# Nanobody variants against the periplasmic component of a mercuric transport protein

The target is the mercuric transport protein periplasmic component from a Deltaproteobacteria bacterium.

Target sequence: MKTAAFAFALCLSAAAFAGQKTETLKVSGWKCDKCPPKTAAKVKEIKGVETASVDRAKGELTVTYDDSKVKRADLENAVATSGFSVAK

Starting nanobody, numbered sequentially along the chain: QVQLVESGGGLVQAGGSLRLSCAASGRTDSIFLMGWFRQAPGKERDIVAAISWSGGSTYYADSVKGRFTISRDNAKNTVYLQMNSLKPEDTAVYYCNADVDTGGYDDENESWGQGTQVTVSS

All structures and binding effects here are model predictions, and experiments might show otherwise.

## Leu33→Gln/Ser57→Arg/Gly104→Arg

In the Leu33→Gln/Ser57→Arg/Gly104→Arg variant, the binder's predicted hold on the target is weaker. In the parent sequence, Leu33 of CDR1 rests on target Pro37 and Lys38. Ser57 of CDR2 hydrogen-bonds to the backbone of target Ala52, and the backbone of Gly104 in CDR3 bonds to target Lys38. The variant has no reliable pose, so its contacts are unknown, but two added arginines may suit this lysine-rich surface poorly. The parent sequence is retained.

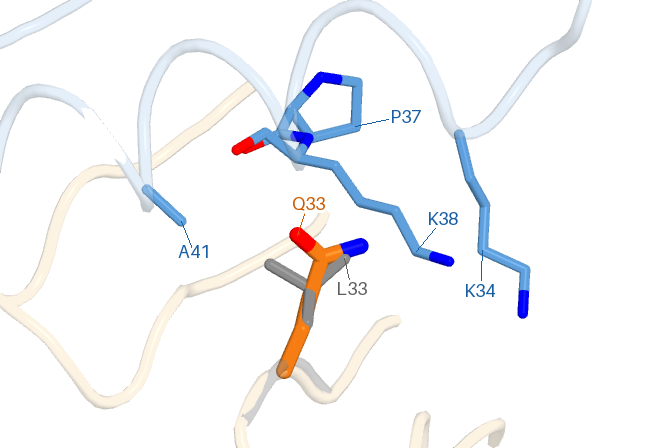
Leu33→Gln overlaid on the parent pose near target Lys34, Pro37 and Lys38, with the old side chain gray, the new one orange and target residues blue. Here and below, any dashes link polar atoms that lie close in one sampled model; the discussion ignores those that don't recur across predictions.

## Leu33→Thr/Tyr59→Val/Tyr105→Trp

The Leu33→Thr/Tyr59→Val/Tyr105→Trp form of the binder is predicted to grip the target less tightly. In the parent, Tyr59 of CDR2 covers target Pro37 and Val54, while Leu33 and the CDR3 residue Tyr105 both meet target Lys38. The variant cannot be placed with confidence. Shorter side chains at 33 and 59 may leave the nonpolar proline ring uncovered, although the tryptophan could also contribute. The mutations are dropped.

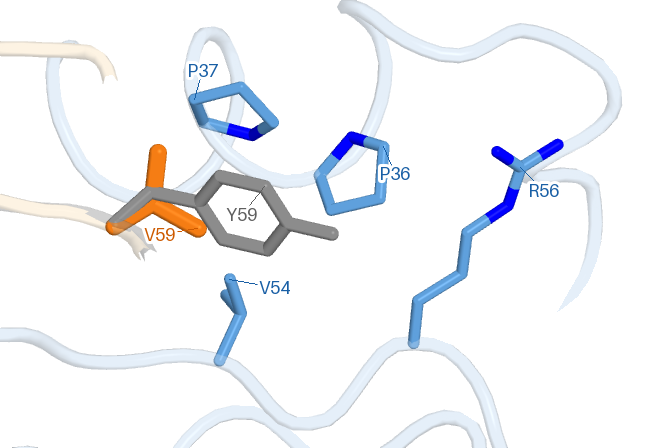
Tyr59→Val overlaid on the parent pose near target Pro36, Pro37, Val54 and Arg56.

## Phe32→Gln/Ser54→Thr/Tyr59→Glu

Once Phe32→Gln/Ser54→Thr/Tyr59→Glu is introduced, the binder is expected to bind more loosely. The parent's Phe32, in CDR1, lies against Ala41 and Lys42 on a target helix, whereas its Ser54, in CDR2, makes no lasting contact. No dependable pose emerges. Replacing both aromatic rings with polar groups plausibly removes useful packing, and Glu59 would bring a charge to the nonpolar target residues Pro37 and Val54. The parent sequence stands.

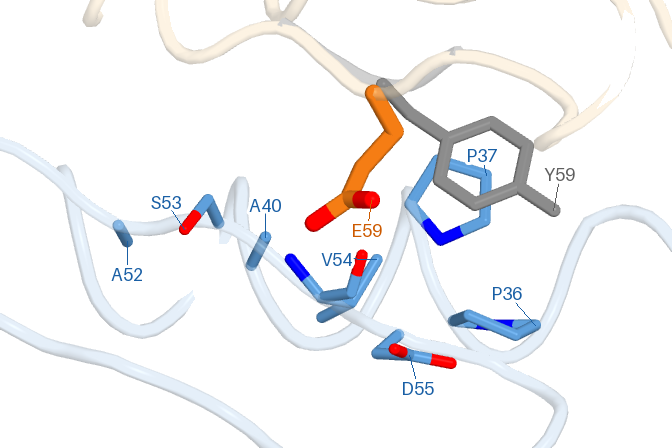
Tyr59→Glu overlaid on the parent pose near target Pro37, Ala40 and Val54.

## Thr102→Asp

In the Thr102→Asp variant, the computed hold on the target is essentially unchanged. The binder's Thr102, in CDR3, has no stable partner, and aspartate only grazes target Lys42. The charges are complementary, but the contact is apparently too marginal to matter. The mutation is not kept.

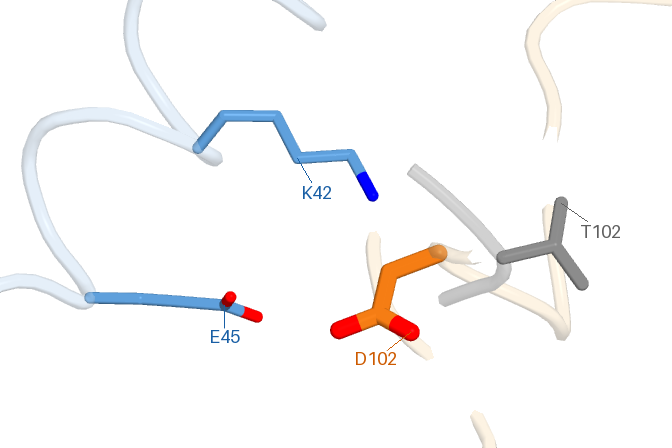
Thr102→Asp near target Lys42 and Glu45, with the parent overlaid on the variant's pose.

## Phe32→Gln/Leu33→Glu/Ala50→Tyr

The Phe32→Gln/Leu33→Glu/Ala50→Tyr form is modelled as gripping the target less tightly. In the parent, Phe32, Leu33 and the CDR2 residue Ala50 form a nonpolar face against target Pro37, Lys38, Ala41 and Lys42. The variant's position is uncertain. Polar replacements in CDR1 probably weaken that face, and tyrosine may be too large for the space alanine occupies beside target Pro37. None of these mutations is carried forward.

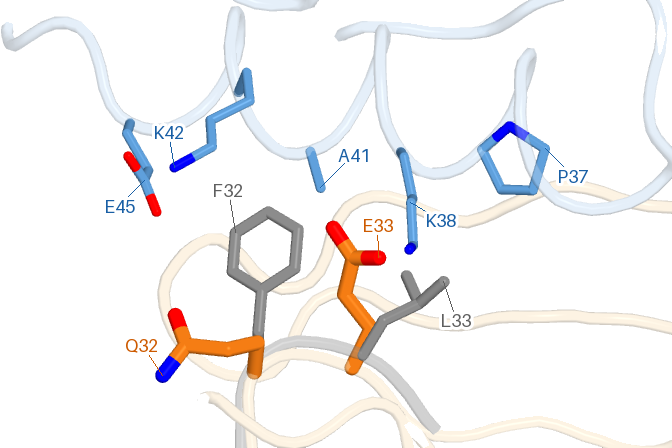
Leu33→Glu and Phe32→Gln overlaid on the parent pose near target Pro37, Lys38, Ala41 and Lys42.

## Ser57→Lys

With Ser57→Lys in place, the binder is predicted to bind more loosely. Serine hydrogen-bonds to the backbone of target Ala52, and the lysine variant yields no trustworthy pose. This single mutation suggests that a long, positive side chain fits poorly here, perhaps through crowding or repulsion from nearby target Lys44. The earlier variant containing Arg57 is consistent with that reading. Serine stays.

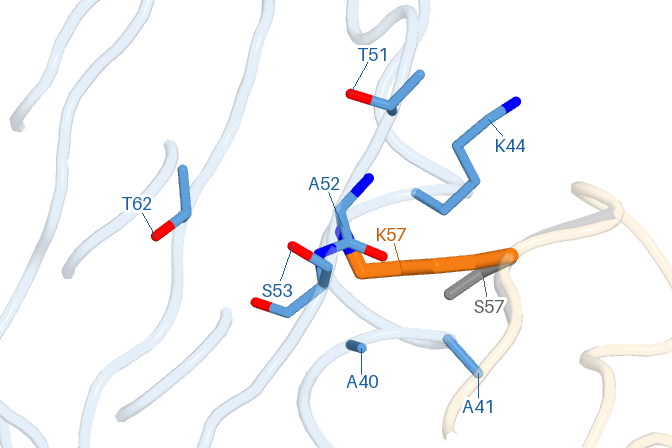
Ser57→Lys overlaid on the parent pose near target Ala41, Lys44 and Ala52.

## Gly103→Tyr

In the Gly103→Tyr variant, the binder's predicted hold is much stronger. Gly103, in CDR3, makes no persistent contact, whereas tyrosine packs against target Ser82 and Gly83 and hydrogen-bonds to target Lys38 through its backbone. The backbones of binder Asp101 and Gly104 gain bonds to target Lys38 and the Ser82 backbone, respectively. Binder Leu33 also reaches target Lys34, while Ser57 loses its bond to target Ala52.

The ring probably covers unused surface, and replacing a flexible glycine may steady the loop for backbone bonding. This variant becomes the parent sequence.

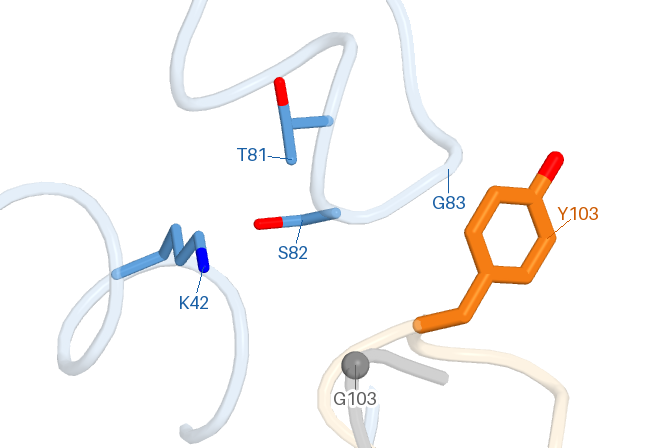
Gly103→Tyr near target Lys42, Thr81, Ser82 and Gly83.

## Phe32→Leu/Tyr59→Gly/Glu110→Ser

The Phe32→Leu/Tyr59→Gly/Glu110→Ser form is expected to grip the target far less tightly. In the current parent, Phe32 contacts target Lys38 and Ala41, Tyr59 covers target Pro37 and Val54, and Glu110 of CDR3 forms a salt bridge with target Lys34. The variant lacks a credible pose. It shrinks one ring to an aliphatic chain, deletes another and removes a charge, so the loss may have several sources. The parent is retained.

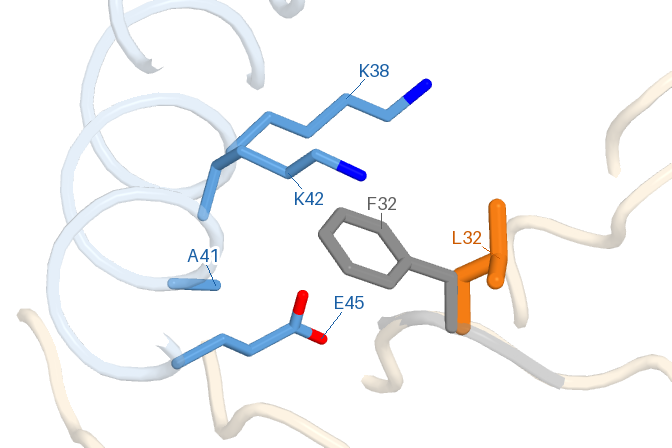
Phe32→Leu overlaid on the parent pose near target Lys38, Ala41 and Lys42.

## Tyr59→Ala/Thr102→Gln/Glu110→Tyr

Once Tyr59→Ala/Thr102→Gln/Glu110→Tyr is introduced, modelled binding is far looser. The parent's Thr102 only brushes target Lys38, Lys42 and Ser82, so the likelier costs are losing the Tyr59 ring from target Pro37 and Val54 and the Glu110 charge from target Lys34. With no reliable pose and several simultaneous mutations, this remains an inference. The variant is set aside.

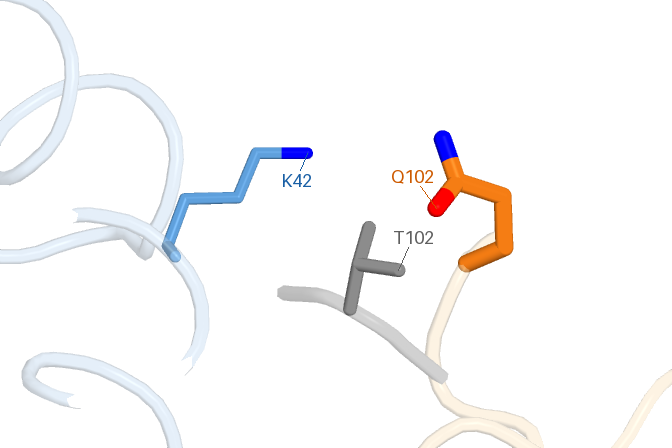
Thr102→Gln overlaid on the parent pose near target Lys42.

## Thr102→Asp with Tyr103 present

In the Thr102→Asp variant of the Tyr103 parent, the predicted hold is about the same. Aspartate now packs against target Lys42 and forms a salt bridge with it, replacing threonine's glancing contacts. An exposed ion pair may recover little more than the cost of shedding water from its charges. The parent sequence does not change.

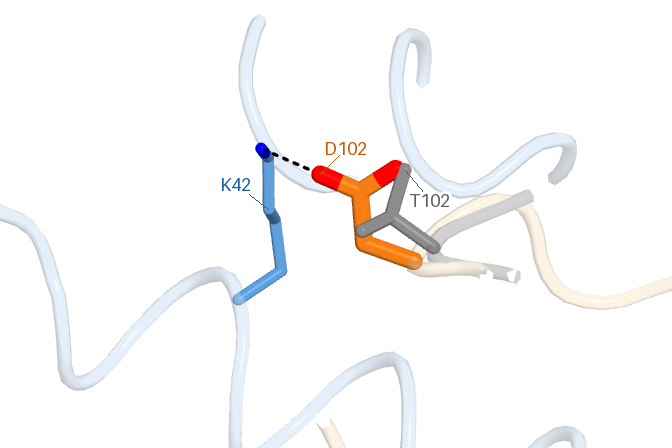
Thr102→Asp beside target Lys42.

## Asp29→Glu/Asp101→Ser/Thr102→Asp

The Asp29→Glu/Asp101→Ser/Thr102→Asp form is predicted to grip the target more tightly. Binder residue 29, in CDR1, has no steady contact before or after. Ser101 preserves the backbone hydrogen bond to target Lys38, and Asp102 again pairs with target Lys42.

Because Thr102→Asp alone made little difference, the new salt bridge is not a sufficient explanation. Removing the adjacent charge at 101 may let Asp102 pair more favorably, but the contributions are not separated. All three mutations enter the parent sequence.

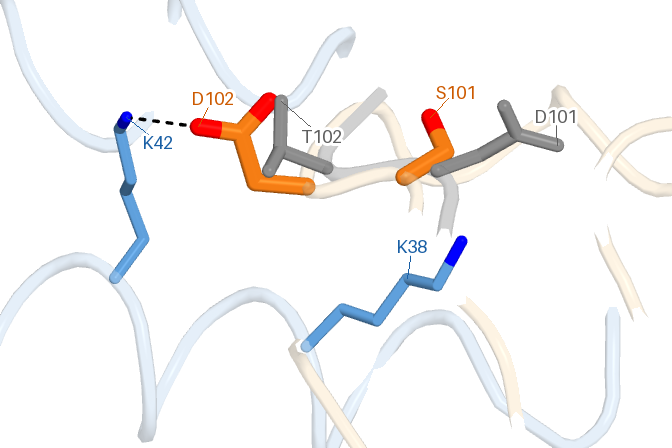
Thr102→Asp and Asp101→Ser near target Lys38 and Lys42.

## Ser52→Val/Ser101→Trp/Asp102→Asn

With Ser52→Val/Ser101→Trp/Asp102→Asn in place, the binder is expected to bind much more loosely. In the parent, Ser52 of CDR2 sits against target Ala41, while Ser101 and Asp102 engage target Lys38 and Lys42. The variant's pose is unresolved. Asparagine cannot form the salt bridge, but neutral threonine was tolerated at 102, so crowding by valine or tryptophan seems the likelier cause. The mutations are discarded.

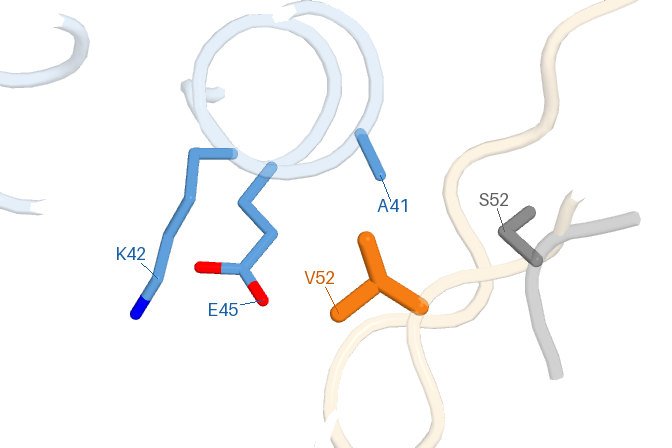
Ser52→Val near target Ala41, Lys42 and Glu45.

## Ser57→Thr/Asp99→Asn/Tyr105→Arg

In the Ser57→Thr/Asp99→Asn/Tyr105→Arg variant, the computed hold is much weaker. In CDR3, Asp99 forms salt bridges with target Lys34 and Lys38, whereas asparagine keeps only a hydrogen bond to Lys38. The parent's Tyr105 lies on target Cys35 and Phe84 and bonds to the backbone of target Gly29; arginine instead contacts target Cys32. Thr57 extends serine's contact with target Ala41 to Ala40.

Elsewhere, binder Phe32 leaves target Lys42 and the Tyr103 backbone releases target Lys38. New contacts from binder Phe37, Asn97 and Gly104 evidently do not compensate. Losing a central acid while adding a positive charge probably disfavors binding near the lysines. The parent is retained.

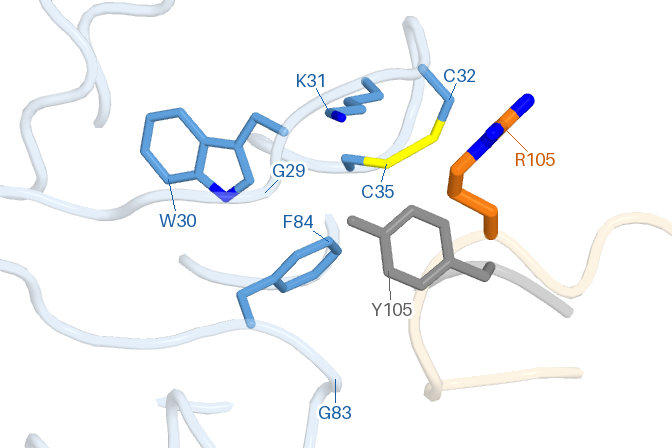
Tyr105→Arg near target Gly29, Cys32, Cys35 and Phe84.

## Glu110→Asp

The Glu110→Asp form is predicted to grip the target about as tightly as the parent. Both acids form a salt bridge with target Lys34, whose flexible side chain can presumably accommodate either length. The parent sequence keeps glutamate.

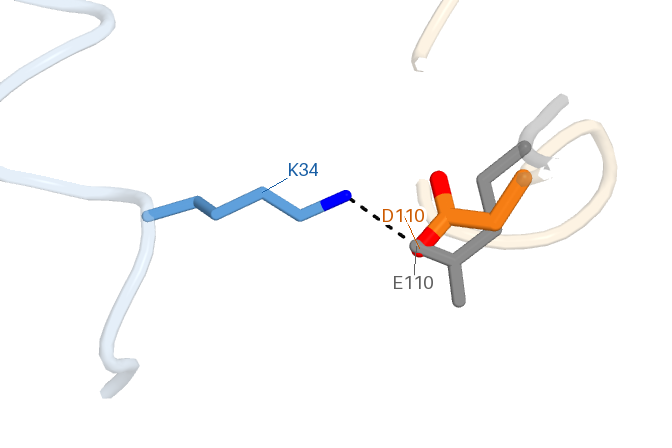
Glu110→Asp beside target Lys34.

## Leu33→Met/Asn97→Asp/Glu110→Val

Once Leu33→Met/Asn97→Asp/Glu110→Val is introduced, predicted binding is looser. At the base of CDR3, Asp97 turns asparagine's hydrogen bond with target Lys34 into a salt bridge, but Val110 gives up its own bridge and scarcely reaches that lysine. Met33 keeps target Pro37 while shifting from Lys34 to Lys38, and binder Phe32 loses target Lys42. The relocated charge apparently fails to offset the other changes, and the variant is dropped.

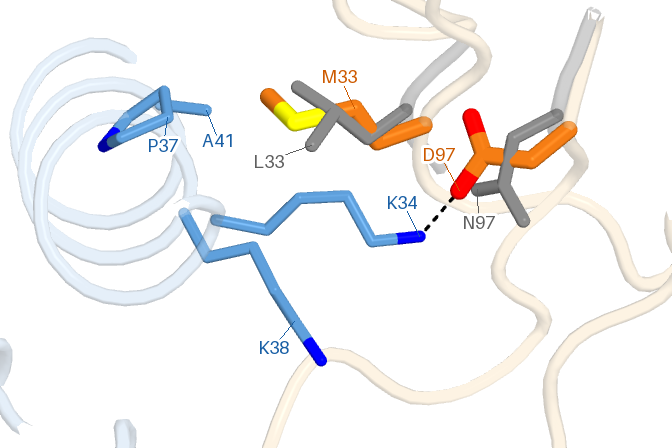
Leu33→Met and Asn97→Asp near target Lys34, Pro37 and Lys38.

## Val100→Arg/Asp107→Pro/Glu110→Asp

In the Val100→Arg/Asp107→Pro/Glu110→Asp variant, the binder's predicted hold is stronger. Asp110 maintains the salt bridge with target Lys34, and CDR3 positions 100 and 107 have no lasting target contact in either form. The backbone of binder Gly104 gains a bond to target Lys38, while Asp99 loses packing against that lysine. Binder Tyr105 moves from target Gly29 and Cys35 to Cys32.

These contacts do not clearly explain the gain. Since Glu110→Asp alone had little effect, arginine or proline may act indirectly by shaping the loop. All three mutations are carried forward.

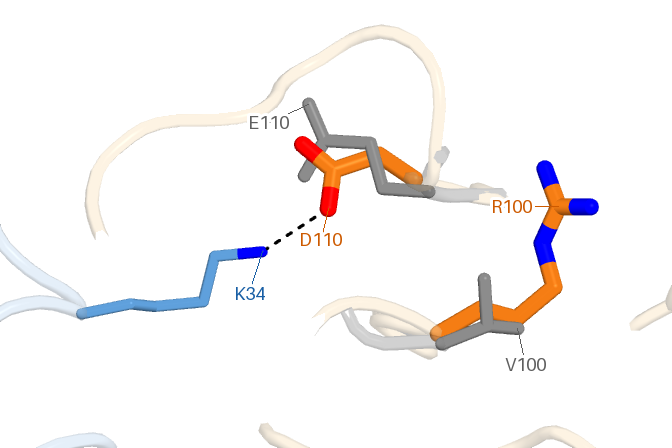
Glu110→Asp and Val100→Arg, shown with target Lys34.

## Final design and target preferences

The best design carries Asp29→Glu/Val100→Arg/Asp101→Ser/Thr102→Asp/Gly103→Tyr/Asp107→Pro/Glu110→Asp. It has a confidently modelled interface and is predicted to bind far more strongly than the starting nanobody.

Final sequence: QVQLVESGGGLVQAGGSLRLSCAASGRTESIFLMGWFRQAPGKERDIVAAISWSGGSTYYADSVKGRFTISRDNAKNTVYLQMNSLKPEDTAVYYCNADRSDYGYDPENDSWGQGTQVTVSS

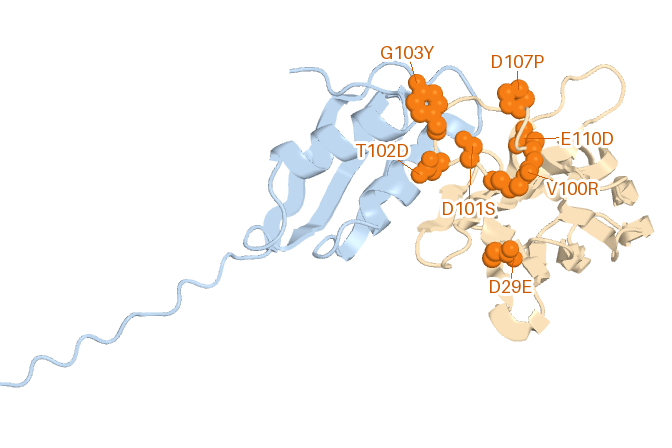
The final complex, with the target pale blue, the binder pale orange and side chains that differ from the start as orange spheres.

The predictions favor a CDR3 that meets the target's helical lysines with well-placed acids and backbone hydrogen bonds. Binder Asp99 pairs with target Lys34 and Lys38, and either acid at 110 serves Lys34 alongside Asn97. Asp102 pairs with target Lys42, although it adds little alone. The backbone at 101, 103 and 104 holds target Lys38. Tyrosine at 103, against target Ser82 and Gly83, gives the clearest gain from a single mutation.

They also favor keeping binder Phe32, Leu33 and Tyr59 as aromatic or nonpolar cover for the target surface around Pro37, Ala41 and Val54, with small residues at 50, 52 and 57. Lysine at 57 is disfavored on its own. The other cautions rest on combined mutations: avoid polar or shorter replacements for that nonpolar cover, bulk at 50 or 101, arginine at 104 or 105, and loss of the negative charge at 99 or 110.